The target is beta-microseminoprotein: MKTLLGSLLVLATFMSSCSAHCYLMPTESSESYPPVCKDVDGTIYPVNSTWKTQYCEDCSCSDSGIECCNIASVPIDYDEKKCHAIFHPENCTYHVVDRKDPGKACAVTTWML

The binder is a nanobody with this starting sequence: QVQLQESGGGLVQAGGSLRLSCTTSGFTDSIRSLSWFRQAPGEEREFVGAIRTIGGTTDYADSVKGRFTISRDNAKNTFYLQMNSLKTEDTAVYYCAKNPLNILGRHSDQYHYWGQGTQVTVSS

The predicted pose of the binder on its target:
Amino acid sequence: MKTLLGSLLVLATFMSSCSAHCYLMPTESSESYPPVCKDVDGTIYPVNSTWKTQYCEDCSCSDSGIECCNIASVPIDYDEKKCHAIFHPENCTYHVVDRKDPGKACAVTTWML
Amino acid sequence: QVQLQESGGGLVQAGGSLRLSCTTSGFTDSIRSLSWFRQAPGEEREFVGAIRTIGGTTDYADSVKGRFTISRDNAKNTFYLQMNSLKTEDTAVYYCAKNPLNILGRHSDQYHYWGQGTQVTVSS
Repeated sequence: MKTLLGSLLVLATFMSSCSAHCYLMPTESSESYPPVCKDVDGTIYPVNSTWKTQYCEDCSCSDSGIECCNIASVPIDYDEKKCHAIFHPENCTYHVVDRKDPGKACAVTTWML
Repeated sequence: QVQLQESGGGLVQAGGSLRLSCTTSGFTDSIRSLSWFRQAPGEEREFVGAIRTIGGTTDYADSVKGRFTISRDNAKNTFYLQMNSLKTEDTAVYYCAKNPLNILGRHSDQYHYWGQGTQVTVSS
């Protein structure tokens, strides 16, 4: 019983860590053959293709359309008066640092993926 | 070169309406999200609302919910803030902003591209 509860807790934590901010862009009236996804700018992607955007997203095309998921963790709870967030696009990360001393990291209570 | 430009600010009587525009340029991929902030004199920048155009996701500050609506021009990289039932406490410089992601964040520090702002003044 106690070992099973510990295993369930690990599974729940593991499943929660797999969540990401994702959105689906359904293809409008897609009757083409072979099936494709069309982005809002007109770019055509074959089904099963994957790509990255400049917005730190992993995107894919399926029969349901284009799905994009954010790959950068976003700081949402920290002392905004003392600290600020700096984005590093080269590795899609935020660093939260002291406004007066950028070499000093700030505590972040909550991150969102 | 990434640029955001607000327009449409001005003087309006309380109870009136105003529509702000934000033109965006210089992004490599199509813009799919945008946020609005405002700043009254002596105050910090305050979140007004955000939109992710795909999926229809919106988020509004409680103080403006039901009165303000964010939308996008389907053919252009232009976003709008429709402000109805304006109150004197809505007086501020309004900014459009884009973060480096497509996540709808409420903290101004999460936004890296800002317009120069447009003044909205609501008189009683």

The site is made mostly of the target's strands, with some loop residues. The binder's CDR1 meets target Y23, D39, Q54 and Y55, and its CDR2 rests on Y23 and M25. CDR3 covers the most ground, including the target's nonpolar A72, V74 and F87 and its charged E57, E80 and R99. Residues are numbered sequentially along each chain, not by an antibody scheme. All structures and binding outcomes here are computed predictions, and none comes from an experiment.

The first mutant, I54→Y in CDR2, is predicted to bind about as well as the start, which remains the working design. Isoleucine lies against target Y23 and M25. Tyrosine keeps both contacts and reaches V40, while binder I103 loses touch with target H21. The patch seems to accept an aromatic ring without rewarding it.

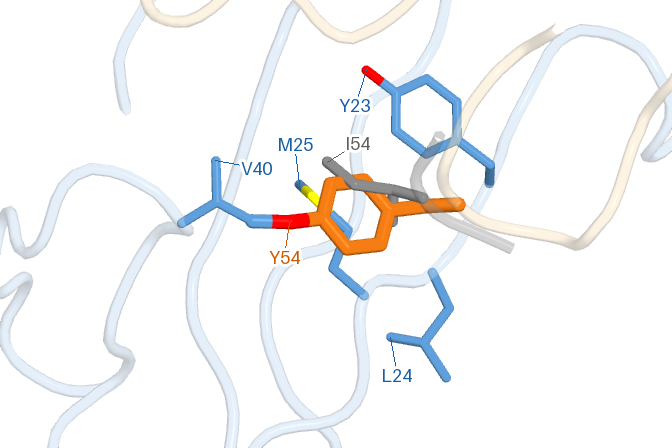
The I54→Y swap, with the old side chain in gray, the new one in orange, and target Y23, L24, M25 and V40 in blue. Throughout, dashed lines are the polar contacts of just the one model drawn; the text counts only contacts that most of the models share.

In CDR1, S30→G is expected to make little difference and is not kept. Serine only grazes target V40, D41 and Y55, and glycine grazes Y55 alone. The neighbouring binder residue, D29, loses its backbone hydrogen bond to Y55 at no evident cost.

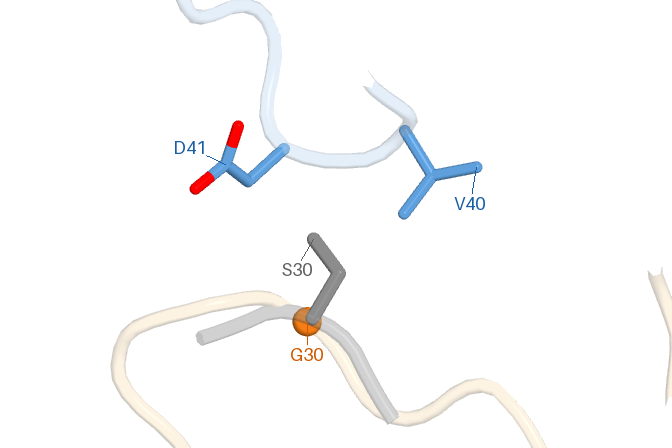
The S30→G swap beside target V40 and D41.

The swap D29→F is predicted to be harmful. Aspartate sits against target Q54 and Y55, hydrogen bonding to the backbone of the former and, through its own backbone, to the latter. The phenylalanine mutant cannot be placed reliably on the target, so its contacts are unknown. A bulky ring may be a poor substitute for a small polar group here, and aspartate stays.

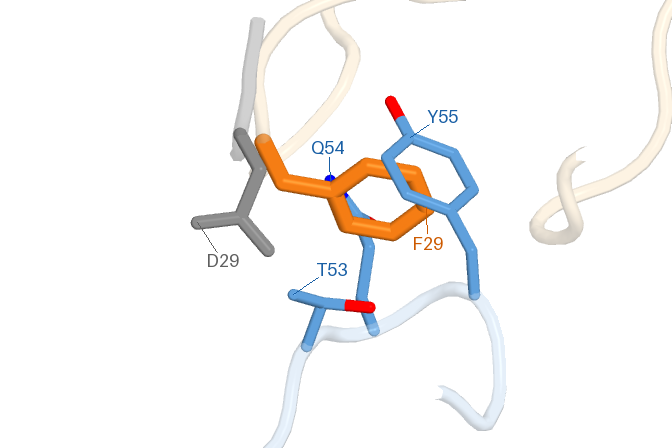
The D29→F mutant laid onto the working design's pose, near target T53, Q54 and Y55.

With G105→L in CDR3, the binder is predicted to bind much more tightly. Glycine makes no lasting contact, whereas leucine packs against target V74. Covering this nonpolar surface probably supplies the gain, and replacing a flexible glycine may also steady the loop. The improvement comes even though binder D29 loses contacts with target Q54 and Y55. This mutant becomes the working design.

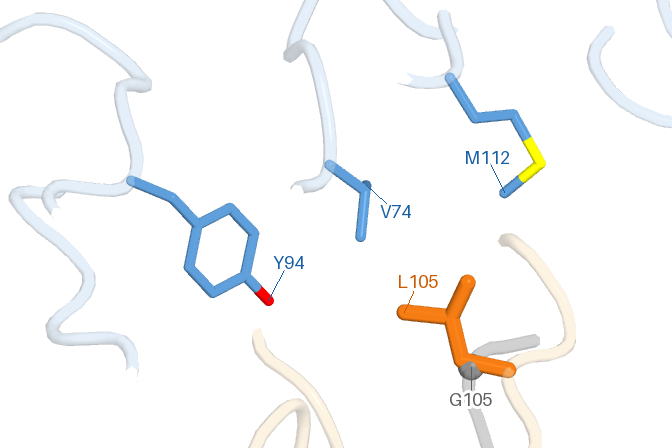
The G105→L swap with target V74, Y94 and M112.

Earlier in the same loop, P100→V is expected to reduce affinity. Both side chains touch target F87, but the mutant loses the hydrogen bond from the backbone of binder Q110 to target Y94. An effect so far along the chain suggests that proline's rigid ring helps to shape CDR3.

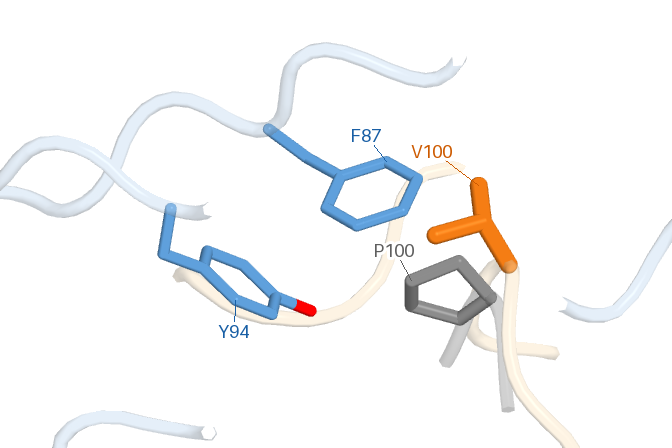
The P100→V swap next to target F87 and Y94.

A polar replacement, P100→N, is predicted to bind more weakly than the working design. Asparagine still meets target F87, and binder H107 gains a contact with target E80. As with valine, however, the backbone bond from binder Q110 to target Y94 disappears.

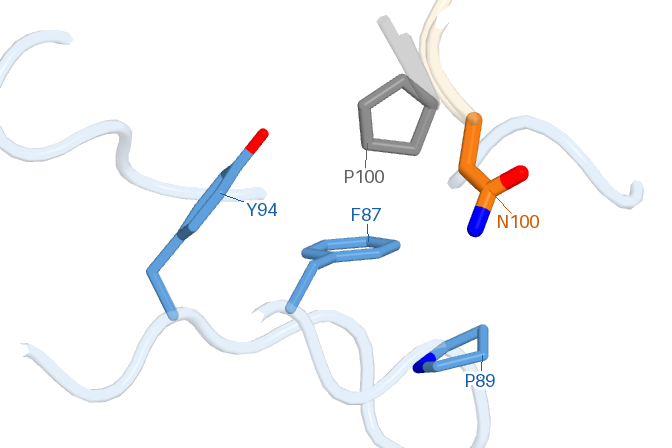
The P100→N swap among target F87, P89 and Y94.

In CDR2, R52→K is predicted to be harmless but no improvement, so arginine stays. Arginine lies against target Y23, while lysine finds no stable partner. Elsewhere, binder H107 and D109 gain packing against target E80 and H84 respectively. Either the arginine contact is worth little or these gains offset its loss.

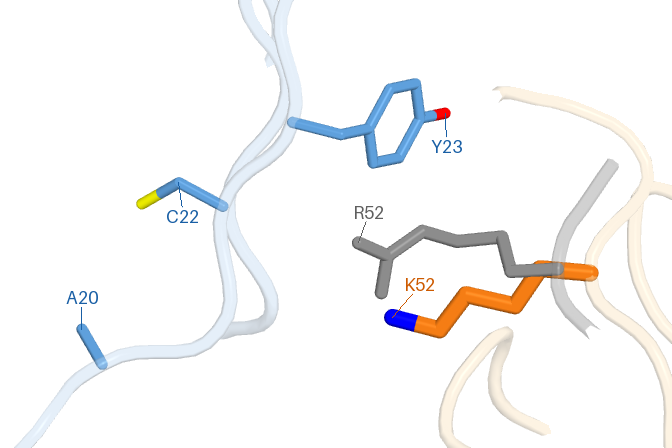
The R52→K swap near target A20, C22 and Y23.

The P100→D swap is expected to hurt. Contact with target F87 survives, but binder K98 comes away from target Y55, and the bond between binder Q110 and target Y94 is lost again. Nonpolar, polar and charged replacements all share that loss, which points to proline's hold on the backbone as the property that matters. Proline is retained.

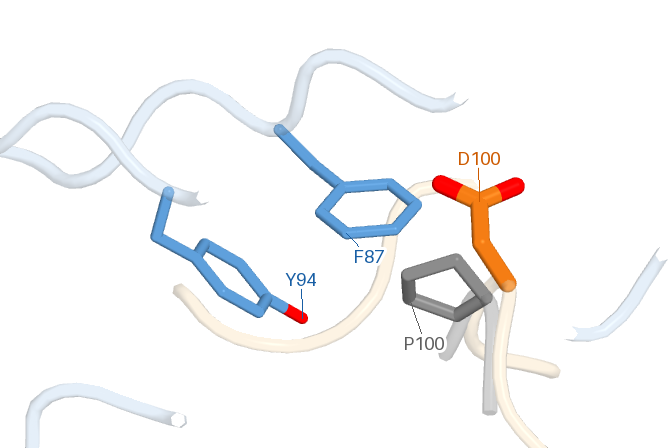
The P100→D swap with target F87 and Y94.

The CDR3 mutant K98→L is predicted to bind far more weakly and is set aside. Lysine rests against target Y55, as its long carbon chain is well suited to do. With leucine, no dependable arrangement of the complex emerges. The length or charge of lysine may be needed at the interface or for the shape of the loop, but the contacts cannot settle this.

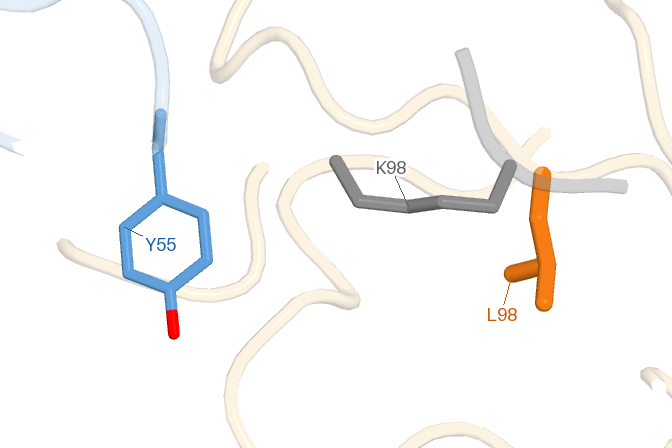
The K98→L swap beside target Y55.

Back in CDR2, I54→M leaves predicted binding about the same and is not carried forward. In the working design, isoleucine touches target Y23, M25 and V40. The longer methionine trades V40 for I66, while binder D29 regains its contacts with target Q54 and Y55 and moves clear of the like-charged D41. Together these changes bring no clear benefit.

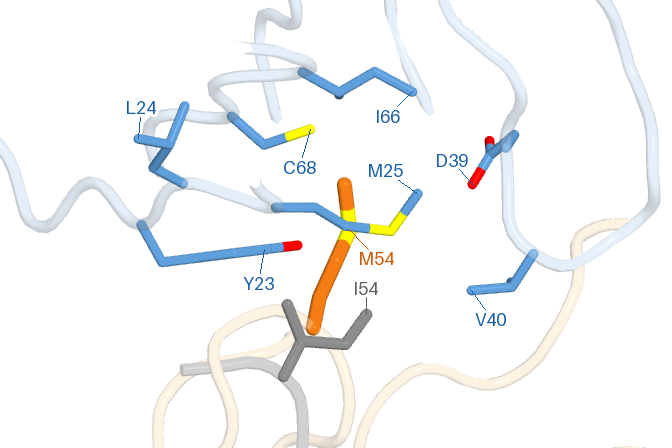
The I54→M swap amid target residues including Y23, M25, V40 and I66.

The conservative CDR1 swap R32→K is expected neither to help nor to hurt. Arginine forms a salt bridge with target D39 and a hydrogen bond to Y23. Lysine keeps the bridge and exchanges the hydrogen bond for packing against Y23 and M25. The shared positive charge may be what counts, although no uncharged residue is tested here. The working design keeps arginine.

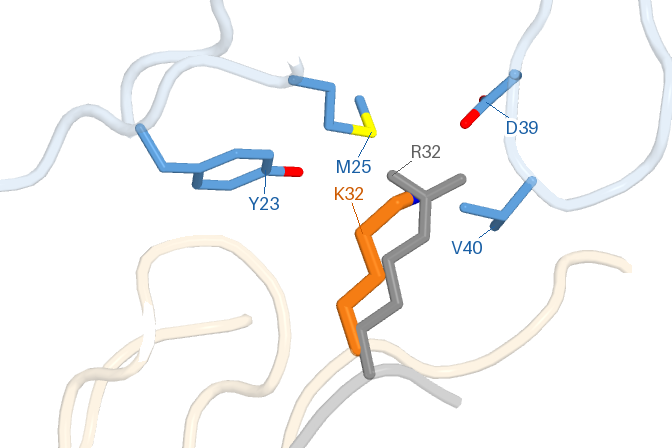
The R32→K swap with target Y23, M25, D39 and V40.

Also in CDR1, T28→I is expected to reduce affinity sharply. Threonine hydrogen bonds to target Q54, whereas isoleucine lacks the hydroxyl and holds no consistent contact. Binder R32 also picks up target Y55 and a salt bridge with E57, which suggests that the binder sits differently. The hydroxyl may therefore help to position CDR1, and threonine stays.

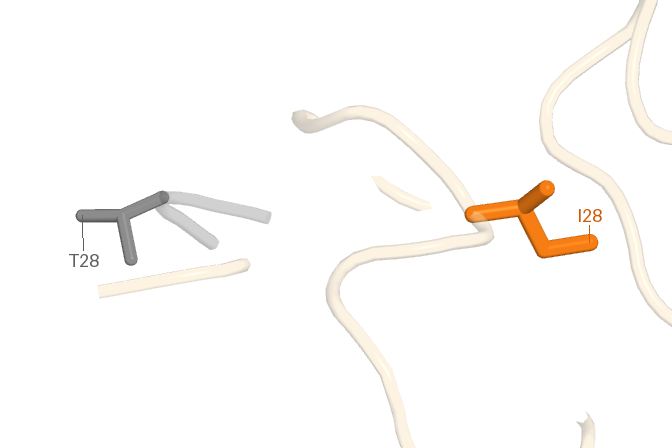
The T28→I swap, with the old binder laid onto the new pose.

The swap I54→V is predicted to be helpful and joins L105 in the working design. Valine is one carbon smaller than isoleucine yet touches the same target residues, Y23, M25 and V40, so the contacts do not explain the gain. It may fit a little more comfortably, but the neutral results for tyrosine and methionine rule out a simple trend with size.

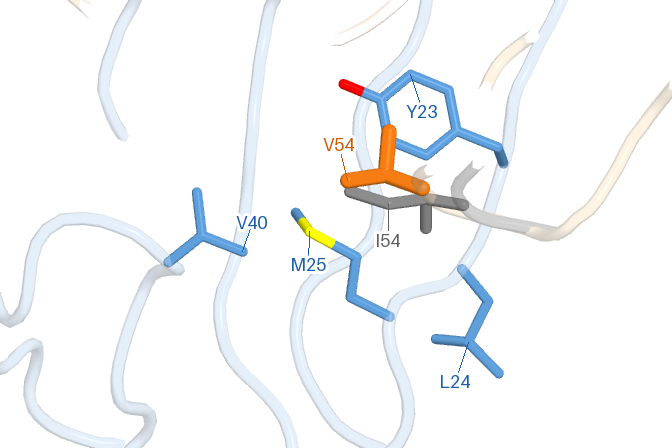
The I54→V swap against target Y23, L24, M25 and V40.

In CDR3, L105→I is predicted to be neutral, and leucine is retained. Both isomers pack against target V74, and a new hydrogen bond from binder Q110 to target Y78 brings no clear advantage. Nonpolar bulk seems to matter more at this position than where the side chain branches.

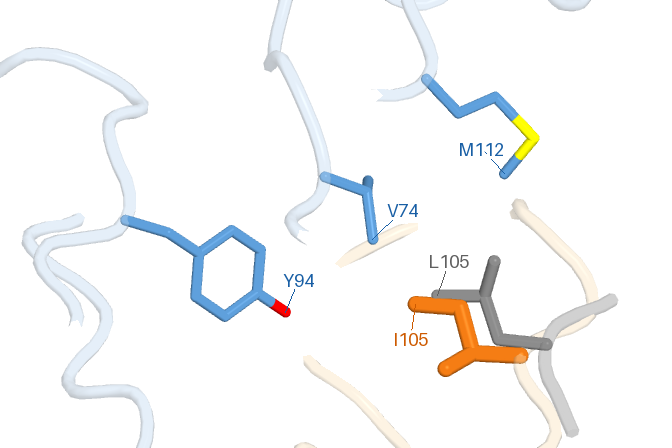
The L105→I swap near target V74, Y94 and M112.

The L101→N swap, in the same loop, is expected to hurt badly. Leucine nestles against target C56, A72 and F87, while asparagine only brushes Y55, N70, A72 and V74. The two are similar in size, so the likely fault is placing a polar amide on a hydrophobic patch. New contacts from binder D29 to target Y55 and from binder I103 to target M112 do not compensate, and leucine stays.

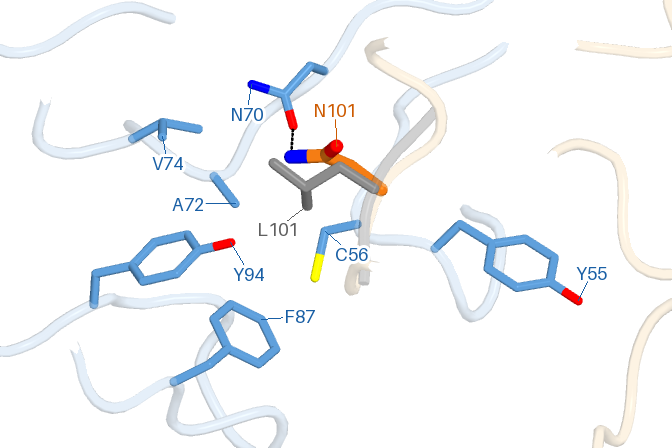
The L101→N swap among target residues including Y55, C56, A72, V74 and F87.

Further along CDR3, Q110→L is expected to enhance affinity and is adopted. Glutamine touches target V74 and hydrogen bonds to the backbone of P75. Leucine gives up these contacts to pack against P75 and Y94, while its backbone preserves the bond to Y94. Binder D109 also gains a hydrogen bond to the backbone of target A85. Nonpolar packing against the two rings, perhaps aided by that new bond, appears to outweigh what the amide offered.

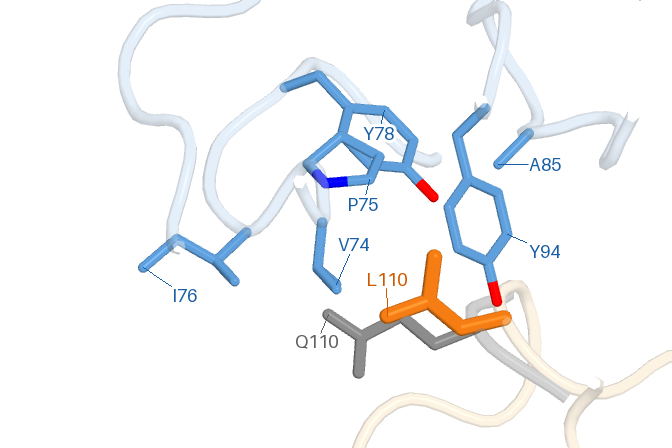
The Q110→L swap with target V74, P75, I76, Y78, A85 and Y94.

The best design overall is I54→V/G105→L/Q110→L. It is predicted to bind much more tightly than the start, and its interface is modelled with confidence.

Its sequence is: QVQLQESGGGLVQAGGSLRLSCTTSGFTDSIRSLSWFRQAPGEEREFVGAIRTVGGTTDYADSVKGRFTISRDNAKNTFYLQMNSLKTEDTAVYYCAKNPLNILLRHSDLYHYWGQGTQVTVSS

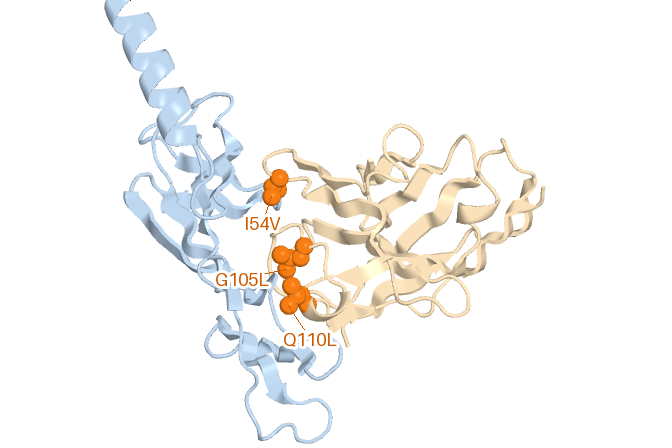
The whole final complex, with the target in pale blue, the binder in pale orange and the side chains that differ from the start as orange spheres.

For this target, the predictions favor a binder whose CDR3 covers the nonpolar surface of the strands. That means leucine at 101 against target C56, A72 and F87, leucine or isoleucine at 105 against V74, and leucine at 110 against P75 and Y94. They also favor keeping binder P100, which seems to set the loop's shape, and binder K98 against target Y55.

In CDR1 the preference is for polar side chains, with binder T28 and D29 near target Q54 and arginine or lysine at 32 opposite target D39. In CDR2, valine does best of the residues tried at 54, while binder positions 52 and, in CDR1, 30 tolerate the modest changes made. The swaps to avoid are a polar residue at 101, any loss of proline at 100, and hydrophobic replacements at 28, 29 or 98. Added hydrophobicity is expected to help where the target offers a nonpolar surface to receive it.